The target was the UPF0102 protein Tph_c10340, from the Terrabacteria group.

Target sequence: MGSARSVGLRGEELALSFLSRLGYHLLEKNYRCRLGEIDLIMKDGQNLVFIEVKTRRSDSYGAPQEAVGPLKQAKIRKLARYYLMTKGIREQQVRFDVVAIRFGGGKYHIEHLKGVF

Starting nanobody sequence: EVQLVESGGGVVQPGGSLRLSCAASGFTTRYDPYYWYRQAAGIERELIASIGVYGVSRYADSVKGRFTISRDNSENTMYLQMNSLRAEDTGLYYCVKVDMLRNVPEVTEESVHWGQGTLVTVSS

Folding the sequences together gives this model.
């Protein structure tokens, strides 16, 4: 946060480009509903993937890659069910991913954690 | 090597319009995001607009509603339509492209390409 001397590239845009280059297809960006928000909703083959993007500067002592806590996981699962309902989707494999992006040393590191909950 | 050439800058009165172009040469793909930055004298560069895969775009609050970013992948060219220009829009405008390589989980200095800039002056 703030006016750091970063390059200013946005983590969500990097995540979207990275996953798209891997063959994922965008369905929603910054999806919002009464149950909350999710950064990206994409397709990876047969999986409908709900993706949380985390961005931080690596020149600080970074905590280890943090898991999404139980309360957040529950909210994201409810959001996913709501999304499927609103789209009329009945039979769908879903997956929940995290993309962690660190900026440091003049570069961005992208870590894609598939199926973390 | 990727090269970016900006054009379309110039002198314009307040309330006027300009259209900037950024022509990319070298290796490009539809997955590479593009950005416009601007820099006024004595101020750090400001990210003002971005456009990525699928044409997904975003704007800084200072230009939202007045500027429109677009891209033409068949010509490897990105555009910035600037309307309702104000004196505070004066500055050097840079095009930036980021290489998004398949299965490469890093964006390094060599992945980020900057143009030389095109000057926009809004004055009476």
């Amino acid at each position: 946060m703030g006016s750091a001397r970063s390059v200013g590239l946005r983590g969500e845009e990097l995540a979207l480009s990275f996953l798209s280059r891997l063959g994922y297809h965008l369905l929603e960006k910054n999806y919002r509903c009464r149950l909350g928000e999710i950064d990206l909703i994409m397709k990876d083959g047969q999986n409908l993937v709900f993706i949380e993007v985390k961005t931080r500067r690596s020149d600080s002592y970074g905590a280890p890659q943090e898991a999404v806590g139980p309360l957040k996981q529950a909210k994201i699962r409810k959001l996913a069910r709501y999304y499927l309902m609103t789209k009329g989707i009945r039979e769908q494999q879903v997956r929940f991913d995290v993309v962690a992006i660190r900026f440091g040393g003049g570069k961005y590191h992208i870590e894609h954690l598939k199926g973390v909950f | 090597e990727v090269q970016l050439v900006e054009s379309g800058g110039g002198v314009v009165q307040p309330g006027g319009s300009l259209r900037l172009s950024c022509a990319a040469s070298g290796f490009t793909t539809r997955y590479d995001p593009y950005y416009w930055y601007r820099q006024a004298a004595g101020i750090e560069r400001e990210l003002i607009a971005s456009i990525g895969v699928y044409g997904v775009s975003r704007y800084a609050d200072s230009v939202k509603g007045r500027f429109t970013i677009s891209r033409d992948n068949s010509e490897n060219t990105m555009y910035l339509q600037m309307n309702s220009l104000r004196a505070e829009d004066t500055g050097l405008y840079y095009c930036v492209k980021v290489d998004m390589l398949r299965n490469v989980p890093e964006v390094t200095e060599e992945s980020v390409h900057w143009g030389q800039g095109t000057l926009v002056t809004v004055s009476s």

All structures and binding changes came from computational prediction, not measurement.

Introduced into the starting design, L101D produced a predicted loss in binding. L101 in CDR3 had only grazed target R21, and the variant could not be placed reliably on the target. So marginal a contact did not explain the loss.

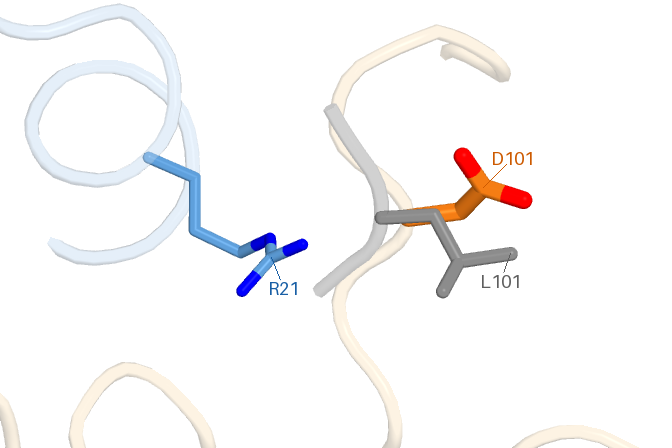
L101D near target R21, with the old side chain in gray, the new one in orange and target residues in blue. Only one of the repeated predictions is pictured each time, with dashes for its possible hydrogen bonds; the discussion ignores those that don't recur across predictions.

Binding was evaluated for Y54T, which was predicted to hurt it. Y54 in CDR2 had rested against target L26, whereas the threonine variant had no dependable pose. A small polar side chain may have been a poor partner for this leucine, and the starting design remained the current lead.

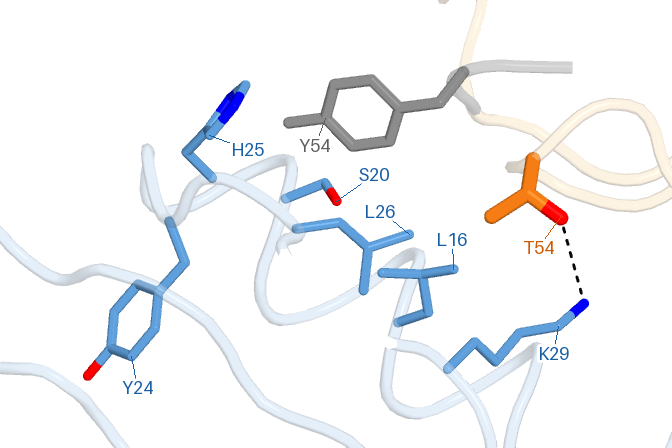
Y54T with target L16, S20, Y24, H25, L26 and K29.

In terms of predicted binding, P33I was a large improvement over the current lead. P33 in CDR1 had contacted only target S17, while isoleucine also reached E13 and L14 on the same helix. The branched hydrocarbon probably covered the helix surface more fully. The change was carried forward.

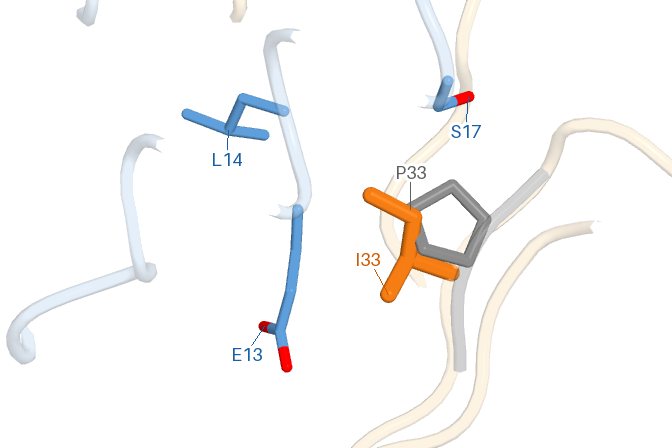
P33I with target E13, L14 and S17.

G52V was expected to strengthen the complex. Glycine at this CDR2 position had made no consistent contact, but valine lay against target E13 and S17, plausibly filling a gap. Binder Y54 also gained contact with target L16 and a hydrogen bond to the Y24 backbone, while binder V53 lost contact with target S17. G52V joined P33I in the current lead.

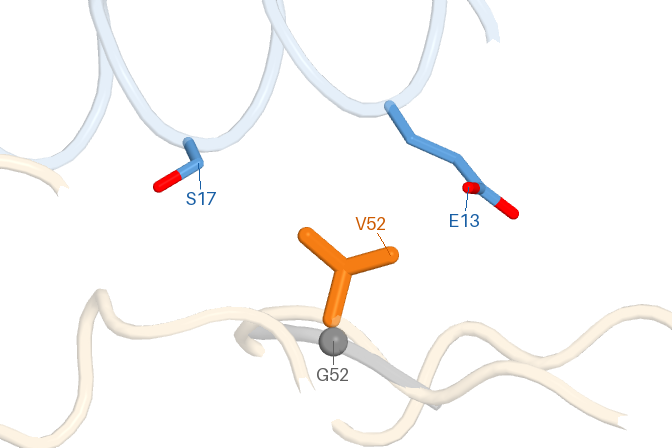
G52V with target E13 and S17.

With T108Y, computed affinity was diminished versus the current lead. Both side chains at this CDR3 position leaned on target K107, which binder E106 now touched as well. The larger ring found no new partner, but the contacts offered no clear cause for the loss.

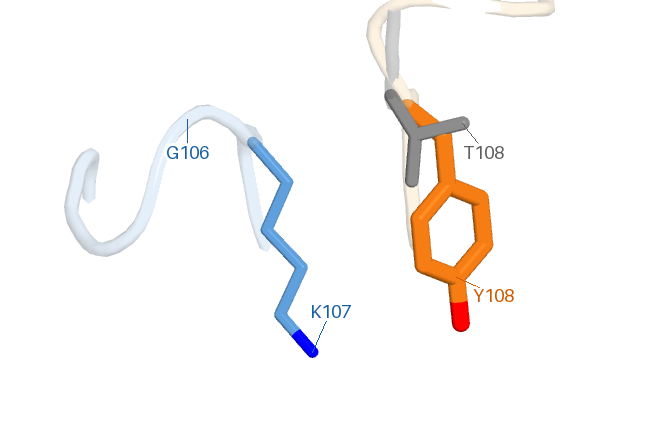
Binder T108Y with target G106 and K107.

Introduced into the current lead, Y54S produced a loss in modelled binding. Tyrosine had packed against target L16 and L26 and hydrogen-bonded to the backbones of Y24 and L26. Serine held none of these contacts, and neighboring binder V53 lost target L16 and S20. As with threonine, removing nonpolar surface was a likely cause.

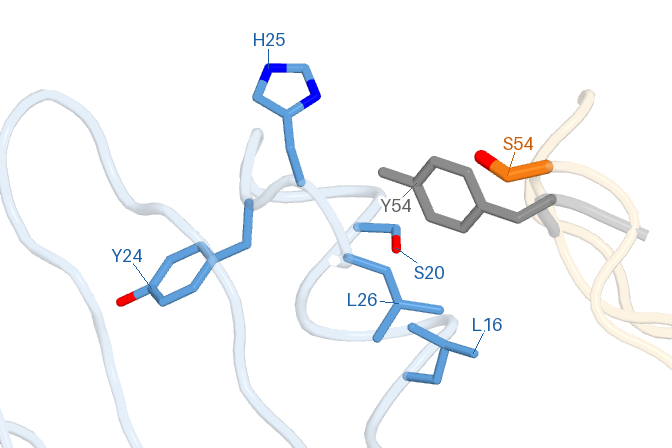
Y54S with target L16, S20, Y24, H25 and L26.

Binding was evaluated for Y54F, which neither helped nor hurt in the prediction. Phenylalanine gave up the hydrogen bonds to the target backbone but kept L16 and L26 and added S20 and H25. This suggested that ring packing could suffice without the hydroxyl. The current lead kept tyrosine.

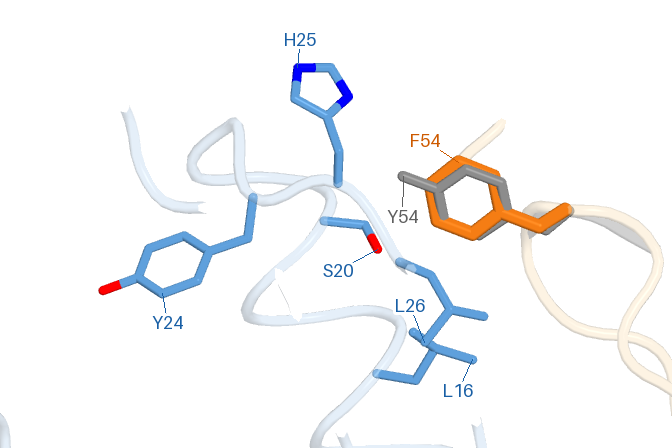
Y54F with target L16, S20, Y24, H25 and L26.

In terms of computed binding, R102H was neither a gain nor a loss. In CDR3, histidine preserved arginine's contact with target R21, hydrogen-bonded to its backbone and reached L22. Further contacts appeared, including a hydrogen bond from binder T29 to target R21, yet brought no net benefit. The change was not kept.

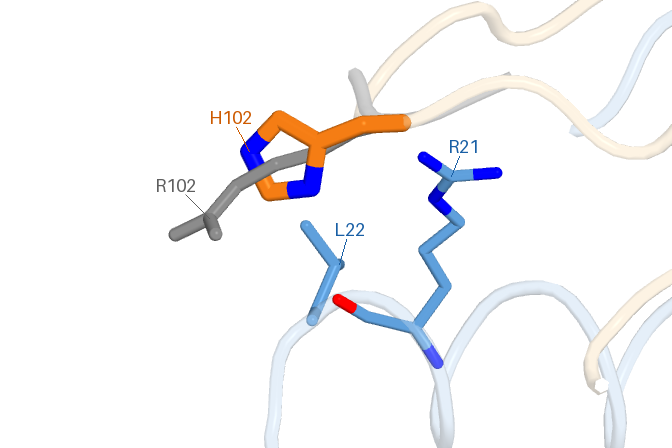
R102H with target R21 and L22.

V104W+P105V+E106V was expected to weaken the complex. In CDR3, W104 only brushed target F18 and I110 despite its size. V105 kept the backbone hydrogen bond with target I110 but lost proline's packing there, while V106 retained target H109 and added K107. Losing the proline may have loosened the fit along this strand, although no change was tested alone.

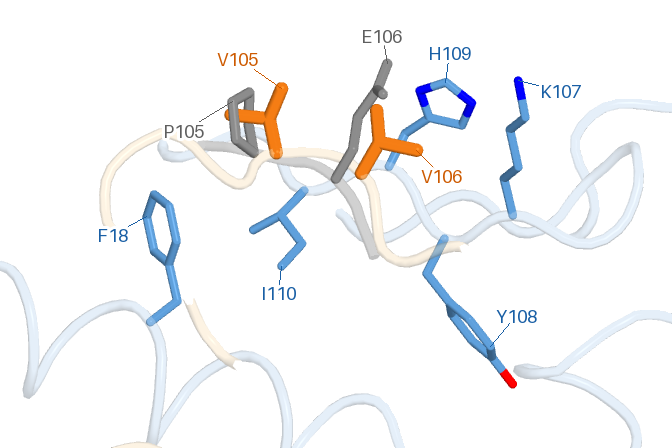
P105V+E106V with target F18, K107, Y108, H109 and I110.

With V52N+V53N+M100K, predicted affinity was greatly diminished, and no reliable pose emerged. The CDR2 valines had covered target E13, L16, S17 and S20, and M100 in CDR3 had covered target L14, S17 and F18. Polar or charged replacements probably suited this partly hydrophobic helix poorly, but their effects could not be separated.

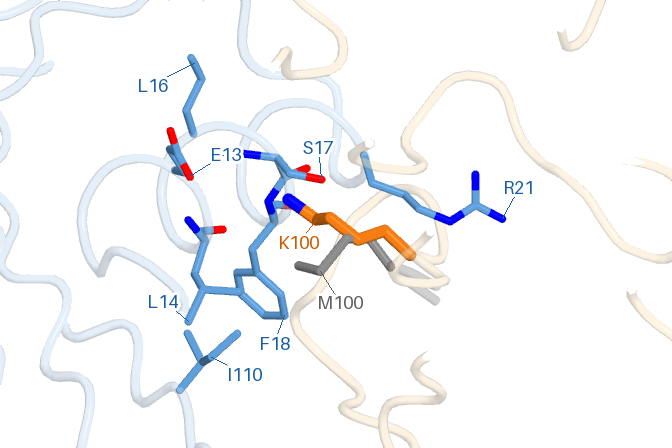
M100K, overlaid on the earlier design's pose, with target helix residues including L14, S17, F18 and R21.

Introduced into the current lead, V112T produced no net change in predicted binding. V112 in CDR3 had skimmed target A4 and V7, and the similarly shaped threonine settled against V7. This light contact appeared to tolerate a hydroxyl. Valine was retained.

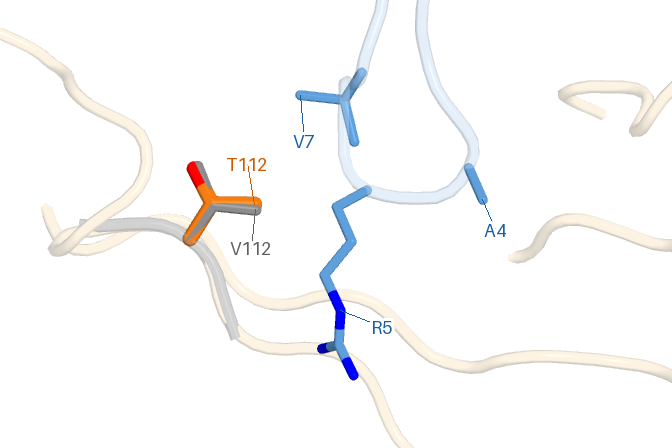
V112T with target A4, R5 and V7.

Binding was evaluated for I33Q+V98F+E106R, which was predicted to hurt it severely. Binder I33 had contacted target E13, L14 and S17, V98 in CDR3 had met target L9, and E106 had met target H109. The variant's placement was uncertain, so lost hydrophobic packing at 33, crowding at 98 and repulsion between R106 and target K107 were only possible explanations.

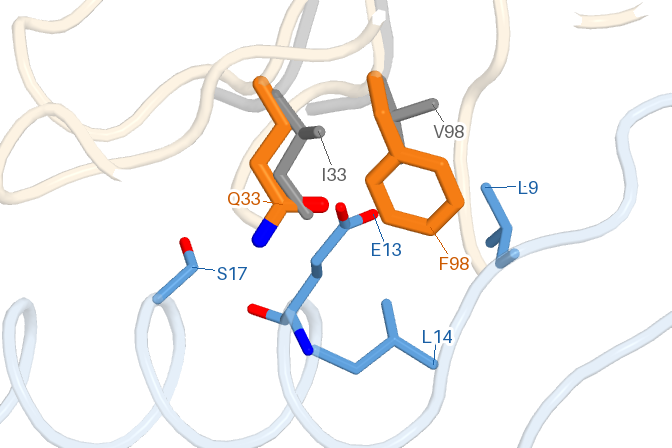
I33Q+V98F, overlaid on the earlier design's pose, with target L9, E13, L14 and S17.

In terms of modelled binding, Y35F+Y54P+M100I was an improvement over the current lead. F35 in CDR1 lost tyrosine's hydrogen bond to target E13 but added V7 to its L9 contact. P54 kept only the packing against target L26. I100 traded contact with target L14 and F18 for R21, retaining S17 and the backbone hydrogen bond to R21.

Elsewhere, binder Y37 and R58 gained hydrogen bonds to the backbones of target S6 and G8, respectively, and binder L47 reached G8, while I33 and V53 shed some contacts with the target helix. Closer engagement of the target's N-terminal segment may have outweighed those losses, though no single change could be credited. All three were carried forward.

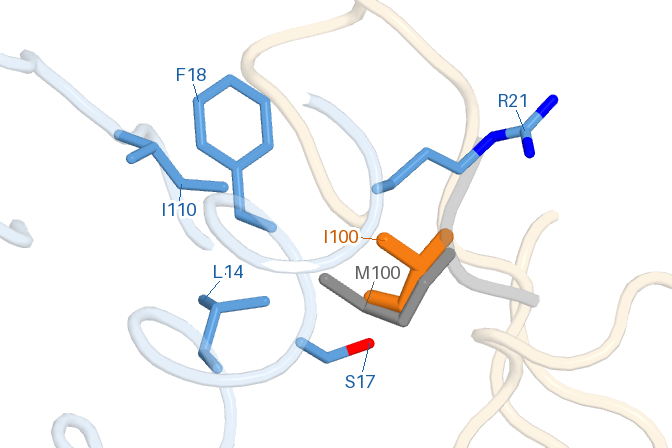
M100I with target L14, S17, F18, R21 and I110.

S50G+V56D+T108D was expected to weaken the complex greatly. In CDR2, G50 lost serine's hydrogen bond to target E13, while D56 kept contact with target L16 and K29 and formed a salt bridge to the latter. D108 stayed against target K107, and binder L47 lost target G8. The salt bridge may not have repaid the missing hydrogen bond and the cost of placing charge beside a leucine.

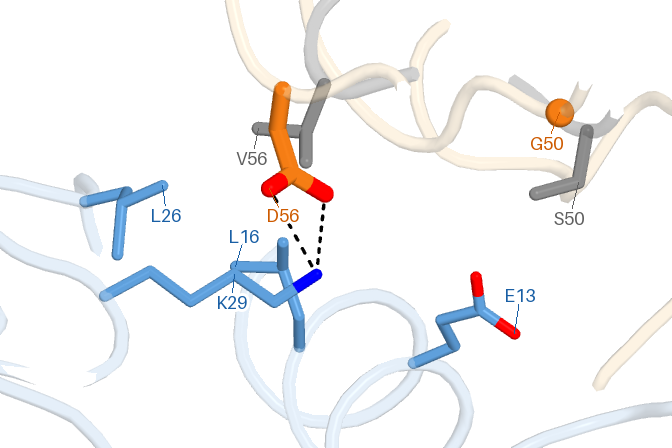
S50G+V56D with target E13, L16, L26 and K29.

With T29S+R58K+I100V, computed affinity fell far below that of the current lead. S29 in CDR1 gained a hydrogen bond to target R21, and V100 packed against target F18 instead of R21. R58 in CDR2 had bonded to the target G8 backbone, lain against R10 and formed a salt bridge with E13. Lysine lost these interactions and sat near the positive charges of target R10 and K29. Uncompensated repulsion was a plausible cause, although R58K was not isolated.

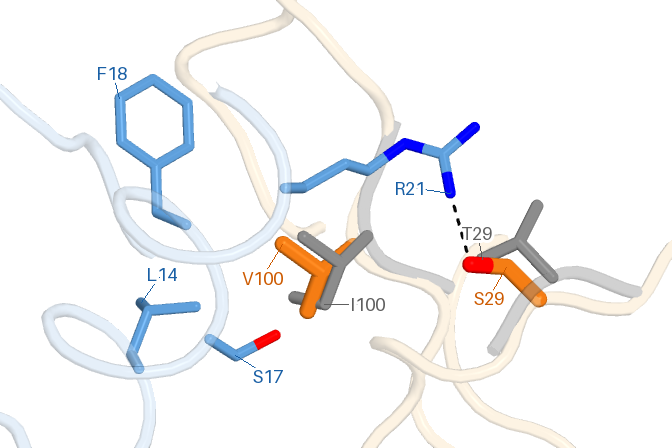
T29S+I100V with target L14, S17, F18 and R21.

Introduced into the current lead, P54V+V56Y+R58Q produced a large predicted loss in binding. V54 scarcely reached target L26, and Y56 kept target K29 but lost L16. Q58 hydrogen-bonded to target R10 but lacked arginine's links to G8 and E13. CDR2 thus gave up both nonpolar and polar contacts, and either loss could have contributed.

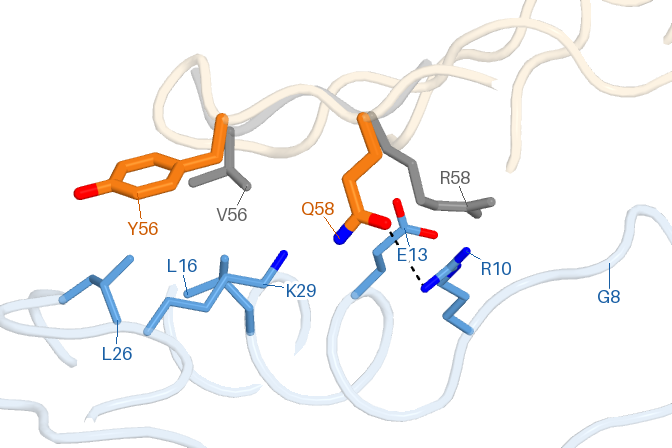
V56Y+R58Q with target G8, R10, E13, L16, L26 and K29.

Binding was evaluated for Y31F+N103D+V107T, which hurt it in the model. F31 in CDR1 preserved tyrosine's contacts with target S17, S20 and R21. In CDR3, D103 lost faint contacts with target F18 and L22. Binder V107 had packed against target L14 and Y108, whereas T107 met only target K107, and the backbone pairing with target Y108 passed to binder T108. This suggested that the loop had slipped along the strand, perhaps for want of a hydrophobic anchor.

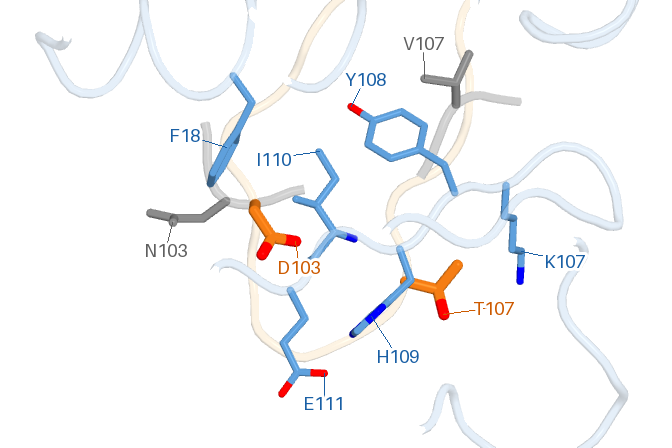
N103D+V107T, with the old binder overlaid on the new pose, beside target F18 and K107 through E111.

The best design overall carried P33I+Y35F+G52V+Y54P+M100I. Its predicted binding was far better than that of the starting design, and its interface was modelled with confidence.

Final sequence: EVQLVESGGGVVQPGGSLRLSCAASGFTTRYDIYFWYRQAAGIERELIASIVVPGVSRYADSVKGRFTISRDNSENTMYLQMNSLRAEDTGLYYCVKVDILRNVPEVTEESVHWGQGTLVTVSS

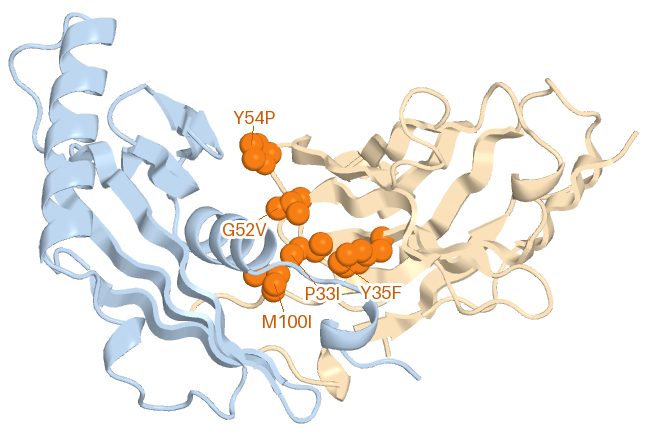
The whole final complex, with the target in pale blue, the binder in pale orange and side chains that differ from the start as orange spheres.

The predictions favored a binder that covered the target helix from E13 to R21 with nonpolar side chains. Isoleucine at binder position 33 and valine at 52 had the clearest support, whereas I100 improved the design only in a combined test with F35 and P54. Binder F35 and framework residues Y37 and L47 engaged the target's S6 to L9 segment. Near target L16 and L26, the preferred design used valine at 56 and a ring at 54, where tyrosine and phenylalanine were comparable and proline served in combination.

Combined changes also pointed toward keeping binder S50 and R58 as polar partners for target E13, and binder P105 and V107 for packing and backbone pairing along target Y108 to I110. The predictions disfavored small polar residues at binder position 54, aspartate at 101, tyrosine at 108, and combinations that replaced R58 or made the nonpolar contact residues polar, even when a new hydrogen bond or salt bridge formed.